Replacing residues in a minibinder against dihydroorotase

The target is a dihydroorotase from Sediminicola, and the sequence used here may cover just one domain of it.

Target sequence: MRTFLFAIFLFCSTNAAMAQKNDIQISKGSIYKISEPTGHTYKHIDFPRRNIIIKRGAIANYNSLVGMDIVVKELIMNADGSTTAIIARKDGRPFFRFYPTVEANLEKALAIGELKKS

The starting design is a helical minibinder of 82 residues: SIRRALRPFIERLEEALEEVRERRRNGDPYTEEEFEELVDELFEEYHRIMDEEGFDDDSEEYDELLDEIQDILEEMENIVYQ

A model of the two together, with the target as the first chain:
């Protein structure tokens, strides 16, 4: 029973996911531009906290993010129906010298103006 | 204290900022590659101090020092990348 379910889940993850999550496939590879945060930091883009960035050895200048192009690398459907995007810089450089990807709520970040199309 | 231990590092940061400013004034600004090397050197010194001293990073004094450090680093970065 469990072994059969794992095998079906693996095939469903690759093929049936397109049938149920086709909006996710449309968004993968999409390019957005980082815009202004809605507070002193971003609410819907999960950048590391300032002291974490500094302790790792990078400058925590969140203003430097504004205007940066990012690409959606992966979309993950959460149990509550929300979607988590794994985003990276389009130019392939890590965020803050050490973070190749960060998580974002793509829909909310777009809605509140933290990300924009371009 | 953490402030006393980090004082030489903050002095080094202020010297680095003046070097960045002077290069800009002289028409020979830091390149991005030069600035990345500078940042590497600065954080190596910072990590050496923090590792040797074993300071607790929950203190109000440390938060104030991080604000100072970040302000200097941001100024340097803003000059280089305008």
């Amino acid at each position: 029973m469990r072994t059969f379910l794992f095998a079906i889940f693996l095939f469903c993850s690759t093929n049936a996911a397109m049938a149920q999550k086709n909006d996710i496939q449309i968004s993968k590879g999409s390019i957005y531009k980082i815009s202004e945060p809605t507070g002193h930091t971003y609410k819907h883009i999960d950048f590391p906290r300032r002291n974490i960035i500094i302790k790792r050895g990078a400058i925590a200048n969140y203003n430097s993010l504004v205007g940066m192009d990012i690409v959606v690398k992966e979309l993950i459907m959460n149990a509550d129906g929300s979607t988590t995007a794994i985003i990276a810089r389009k130019d392939g450089r890590p965020f803050f010298r050490f973070y190749p990807t960060v998580e974002a709520n793509l829909e909310k970040a777009l809605a509140i103006g933290e990300l924009k199309k371009s | 204290s953490i402030r006393r231990a980090l004082r030489p590092f903050i002095e080094r940061l202020e010297e680095a900022l003046e070097e960045v400013r002077e290069r800009r004034r002289n028409g020979d600004p830091y390149t991005e590659e030069e600035f990345e090397e500078l940042v590497d050197e600065l954080f190596e010194e910072y990590h050496r101090i923090m590792d040797e001293e074993g300071f607790d990073d929950d203190s109000e004094e440390y938060d104030e020092l991080l604000d100072e450090i970040q302000d200097i680093l941001e100024e340097m970065e803003n000059i280089v990348y305008q």

The site on the target combines helical residues (R50, N51, I54, K55, R56 and S64) with a loop from G57 to N61 and another loop residue, R97. The binder faces it with its second and third helices. All structures and outcomes here are computed predictions, and none is a laboratory measurement. Each trial makes one or more replacements in the baseline, the best design so far, and is judged against it.

Trial 1 is Q70W, in the binder's third helix. Q70 lies against target R50 and A60 and hydrogen bonds to the A60 backbone. The variant is predicted to bind worse. It has no reliable bound pose, so its contacts are unknown, but tryptophan may be too bulky for this spot.

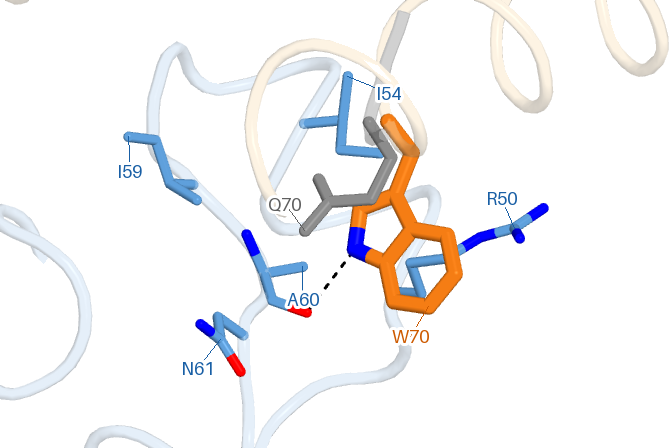
Q70W near target R50, I54, I59, A60 and N61, with the old side chain gray, the new one orange and target residues blue. Only one of the repeated predictions is pictured each time, with dashes for its possible hydrogen bonds; the text goes by what most predictions agree on, which may be fewer bonds.

Trial 2 combines D40N and L73R. D40, in the second helix, forms a salt bridge with target R97, and L73, in the third, rests on target I59. Together they are predicted to be damaging. N40 only grazes target F98, while R73 hydrogen bonds to the backbone of target G57 and comes close to R97. Neighboring contacts shift too, with binder F35 leaving I59. Trading an attraction to R97 for a repulsion is a plausible cause.

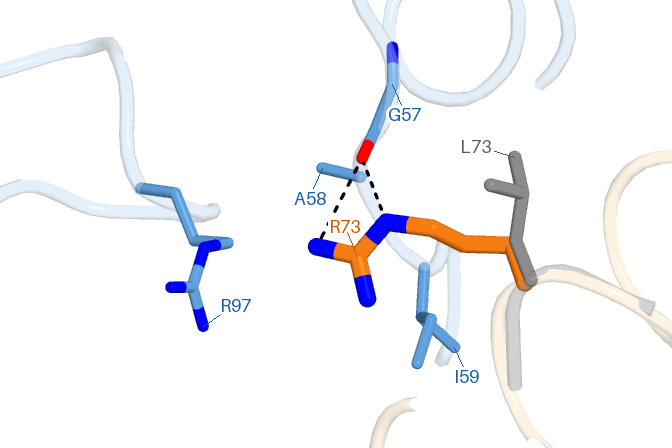
L73R with target G57, A58, I59 and R97, the old binder overlaid on the new pose.

Trial 3 makes the single replacement L73I, again at the contact with target I59. Binding is predicted to be far worse, and no dependable pose emerges. Isoleucine is as large and hydrophobic as leucine but branches nearer the backbone, so shape appears to matter here.

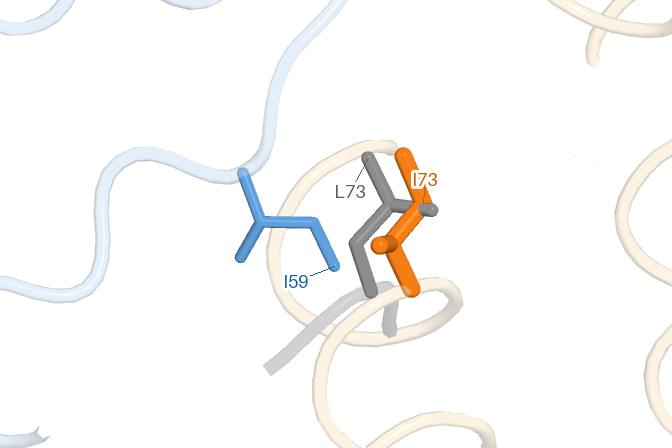
L73I beside target I59.

Trial 4 pairs D40S, at the salt bridge to target R97, with F43L. The ring of F43 covers target I54, G57 and A58. This pair is predicted to be highly damaging, and the binder cannot be placed with confidence. Losing the charge, the broad ring or both could be responsible.

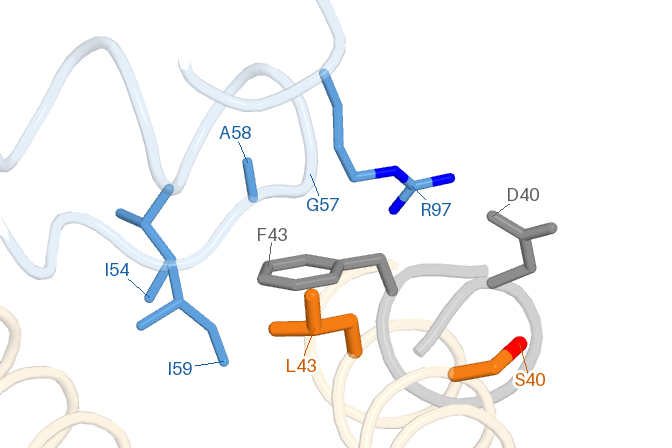
F43L and D40S with target I54, G57, A58, I59 and R97.

Trial 5 brings H47F and E77Q. H47 hydrogen bonds to the backbone of target K55, while E77 touches target I59 and hydrogen bonds to N61. The result is predicted to bind better and becomes the baseline. F47 spreads over target K55, R56 and G57, and Q77 keeps the old contacts while lying closer against N61, although binder L66 loses a backbone hydrogen bond to target R50. The extra packing may help, but neither replacement can take the credit alone.

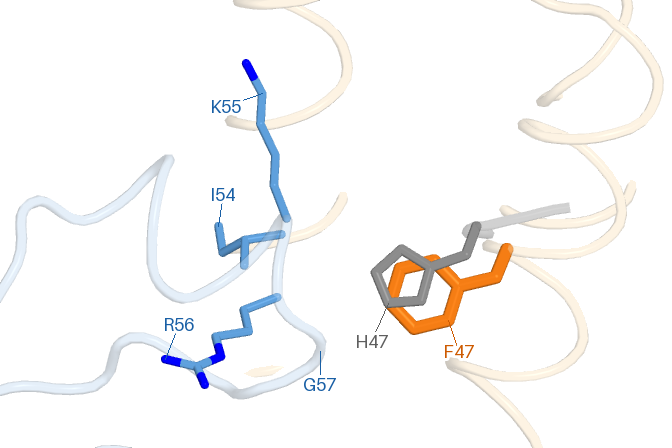
H47F with target I54, K55, R56 and G57.

Trial 6 is Q70N. In the current baseline, Q70 touches target R50, I54 and A60 and bonds to the A60 backbone. Shortening it by one carbon is predicted to be highly advantageous, and N70 is carried forward. It keeps the hydrogen bond and the contacts with I54 and A60, but no longer presses on R50. Since it gains no contact, relief of crowding is a reasonable inference, consistent with the tryptophan result.

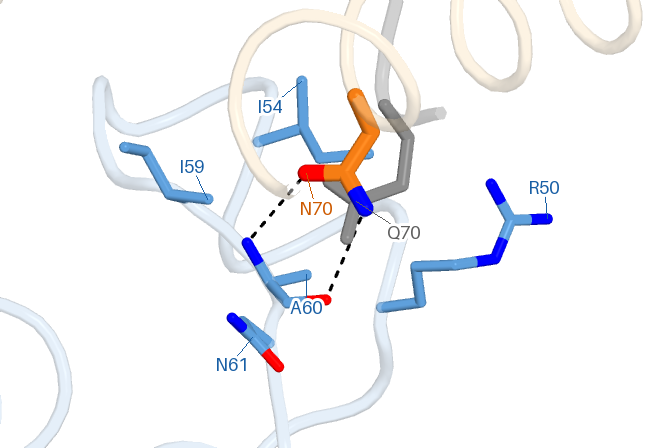
Q70N with target R50, I54, I59, A60 and N61.

Trial 7 tests E32D and Q77F. E32 has no lasting contact with the target, whereas Q77 touches target I59 and hydrogen bonds to N61. The pair is predicted to be tolerated, with no real gain, so the baseline stays. D32 forms a salt bridge with target R93, and F77 lies on I59 and S64. These contacts may offset the missing hydrogen bond.

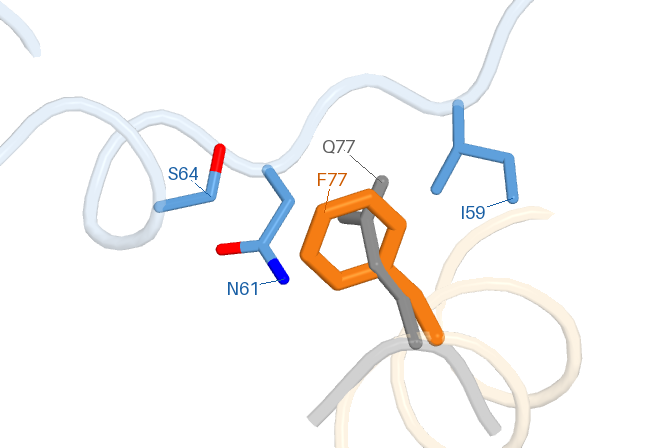
Q77F with target I59, N61 and S64.

Trial 8 joins Y62D, where the tyrosine leans on target K55, to Q77S, at the contact with target I59 and N61. This design is predicted to bind worse. D62 makes no steady contact, S77 touches only I59, and binder F47 slips off target R56. Both new side chains may be too short, and an acid evidently does not pair with a nearby lysine automatically.

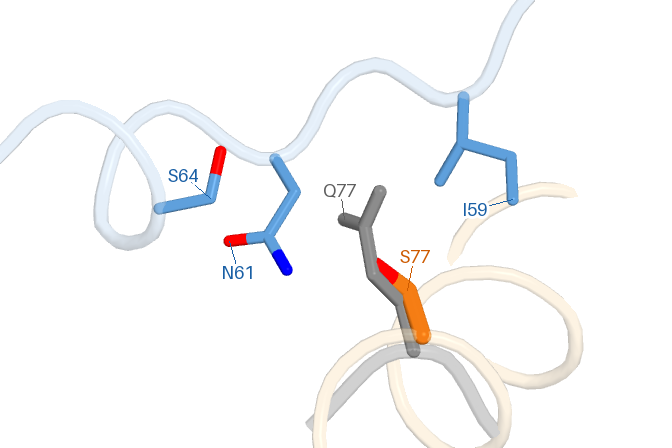
Q77S with target I59, N61 and S64.

In trial 9, Q77A is the only change, again where glutamine meets target I59 and N61. It is predicted to be damaging. Alanine scarcely reaches I59 and cannot bond to N61. Together with the phenylalanine result, this suggests that position 77 needs enough reach to make some useful contact, polar or otherwise.

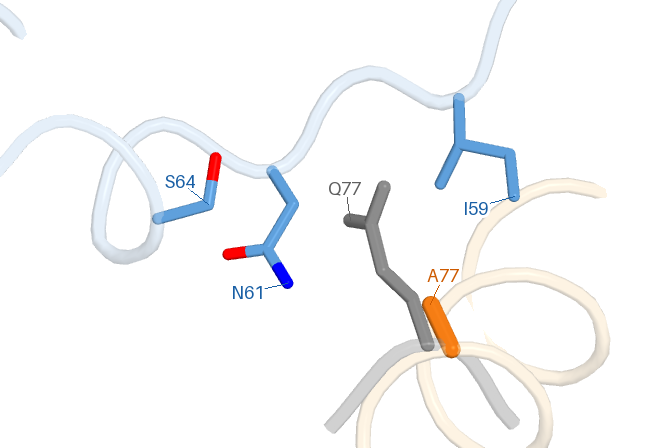
Q77A with target I59, N61 and S64.

Trial 10 makes D40L and D63Q. D40 pairs with target R97, and D63 in the baseline hydrogen bonds to target N51. The variant is predicted to bind worse. Q63 preserves the bond, but L40 only brushes R97, and binder F47 loses target R56. The broken salt bridge is the likelier cause, though it is not tested alone.

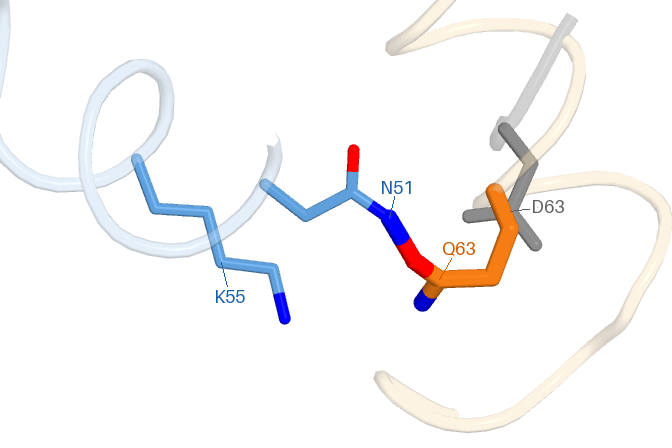
D63Q with target N51 and K55.

Trial 11 places F35Y and E36W in the second helix. F35 sits on target I59, and E36 forms a salt bridge with target R97. Predicted binding is much worse. Y35 still meets I59, and W36 lies against I59 and R97. The added aromatic surface may be a poor substitute for charge pairing, or the tyrosine hydroxyl may fit badly.

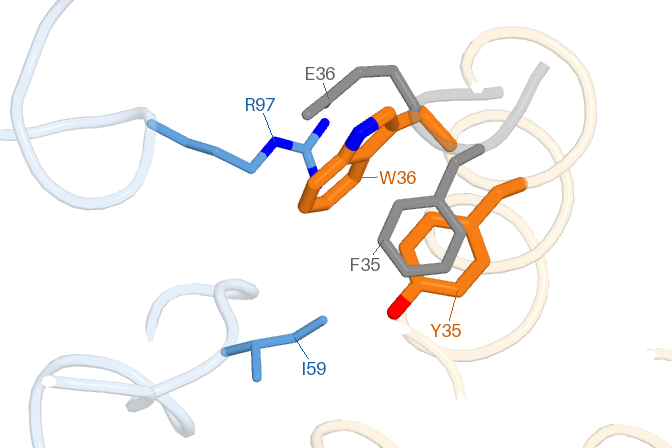
E36W and F35Y with target I59 and R97.

Trial 12 changes the partner of target R97 with E36R, and the ring over target I54, G57 and A58 with F43W. The combination is predicted to be damaging. W43 keeps those contacts and adds a hydrogen bond to the G57 backbone, but R36 loses the salt bridge and approaches target R93, another positive charge. Binder D63 also releases target N51. The charge reversal probably outweighs anything the larger ring offers.

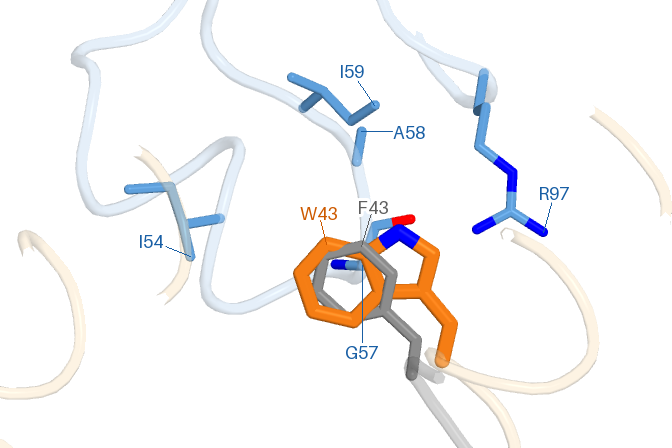
F43W with target I54, G57, A58, I59 and R97.

Trial 13 is D67N with E74L. D67 forms a salt bridge with target R50, and E74 lies against target A60 and N61. The design is predicted to bind about as well as the baseline and is not kept. N67 hydrogen bonds to R50, L74 touches I59 and N61, and binder N78 loses its bond to N61. The new contacts seem to make up for the old.

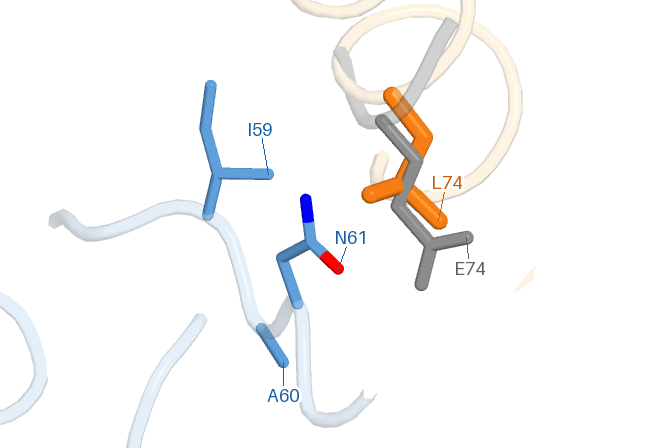
E74L with target I59, A60 and N61.

Trial 14, F47H, restores the original residue where phenylalanine covers target K55, R56 and G57. The reversal is predicted to be tolerated with little change, and F47 stays. Histidine recovers its bond to the K55 backbone, apparently a fair exchange for the packing. This hints that E77Q mattered in trial 5, although position 70 has changed since then.

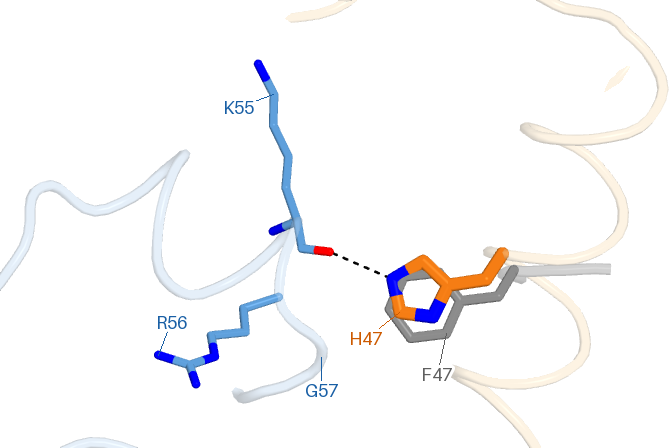
F47H with target K55, R56 and G57.

Trial 15 combines F43L and F47W, at the rings that together span target I54 through A58. This variant is predicted to bind far worse. L43 touches only G57, W47 keeps R56 and G57 but leaves K55, and binder D63 loses target N51. Leucine seems too small to cover the patch, as trial 4 also suggests, though W47 may share the blame.

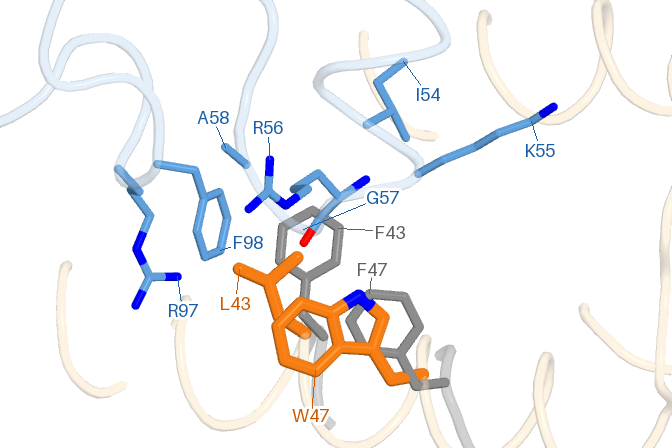
F47W and F43L with target I54, K55, R56, G57, A58, R97 and F98.

Trial 16 makes L73V, at the contact with target I59, and N78Y, where asparagine hydrogen bonds to target N61. The two are predicted to be severely damaging, and no trustworthy pose results. Valine branches near the backbone just as isoleucine does, so the problem in trial 3 may recur. The effect of the tyrosine cannot be separated.

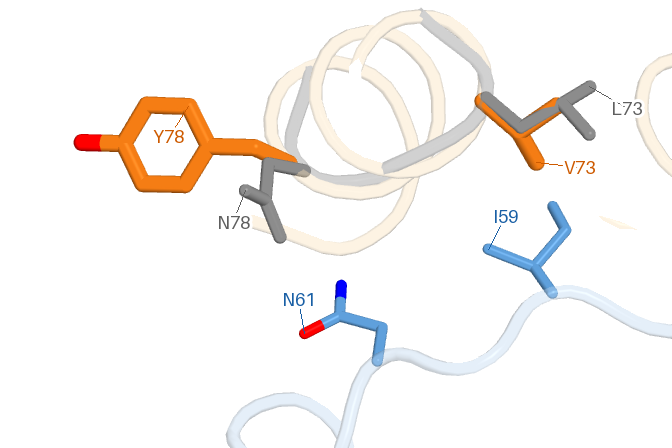
L73V and N78Y with target I59 and N61, the variant overlaid on the earlier design's pose.

Trial 17 pairs E32D, at a position without steady target contact, with N70G. N70 touches target I54 and A60 and bonds to the A60 backbone. The pair is predicted to be advantageous and becomes the baseline. D32 makes no steady contact either, but the G70 backbone hydrogen bonds to target R50. Binder E74 gains a salt bridge to R50, while L66 leaves target I54. Glycine usually destabilizes a helix, yet here it may make room for the arginine. A contribution from D32 cannot be excluded.

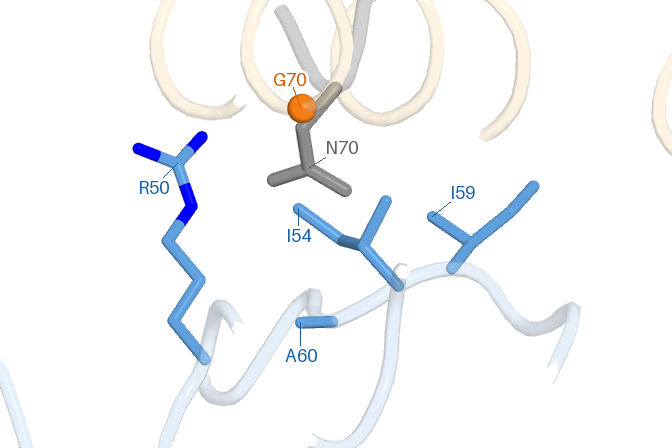
N70G with target R50, I54, I59 and A60.

Trial 18 tests F35W and Q77R. Both old residues touch target I59, and Q77 also bonds to target N61. The design is predicted to bind much worse. Both new residues still reach I59, but the N61 bond is gone. That loss hardly explains so large a drop, and added bulk or positive charge may contribute.

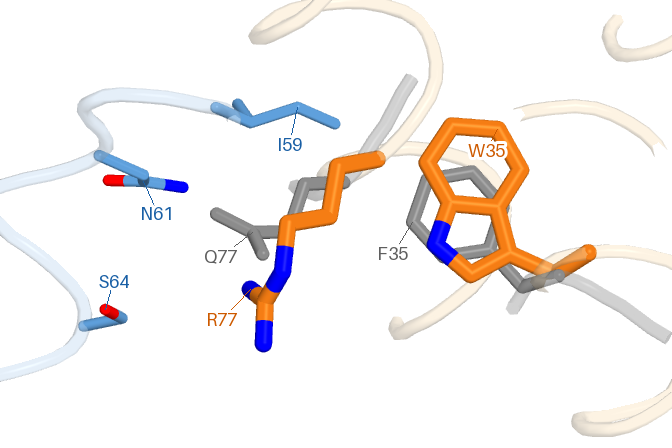
Q77R and F35W with target I59, N61 and S64.

The best design overall comes from trial 17 and carries E32D, H47F, Q70G and E77Q relative to the start. It is predicted to bind far better than the starting design, with a confidently modelled interface.

Final sequence: SIRRALRPFIERLEEALEEVRERRRNGDPYTDEEFEELVDELFEEYFRIMDEEGFDDDSEEYDELLDEIGDILEEMQNIVYQ

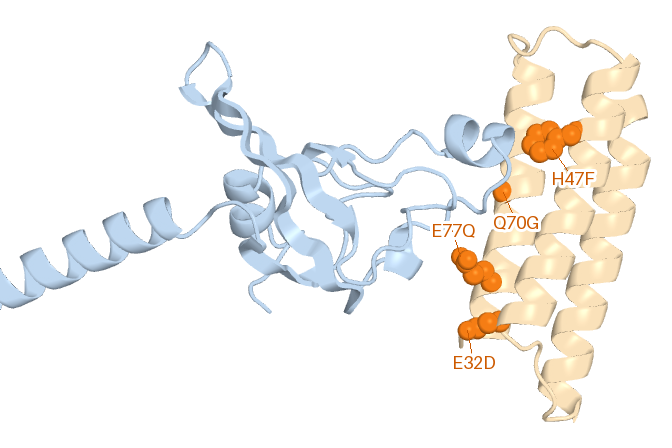
The final complex, with the target pale blue, the binder pale orange and side chains that differ from the start as orange spheres.

Against this target, the predictions favor a close hydrophobic fit flanked by acidic residues. Binder F35 and L73 meet target I59, and F43 covers target I54, G57 and A58. Binder Y62 and L66 rest on target K55, and either phenylalanine or histidine serves at position 47. Target R97 is best met by binder E36 and D40, since every variant lacking either acid is predicted to bind worse, though always alongside another replacement.

Near target R50, the predictions favor a small residue at binder position 70, with D67, D71 and E74 around the arginine in the final design. Binder D63 bonds to target N51, and Q77 and N78 bond to target N61. Position 77 needs reach, which glutamine or, apparently, phenylalanine supplies. The things to avoid are bulk at 70, branching near the backbone at 73, a smaller side chain at 43, very short ones at 77, and positive charge close to the target's arginines.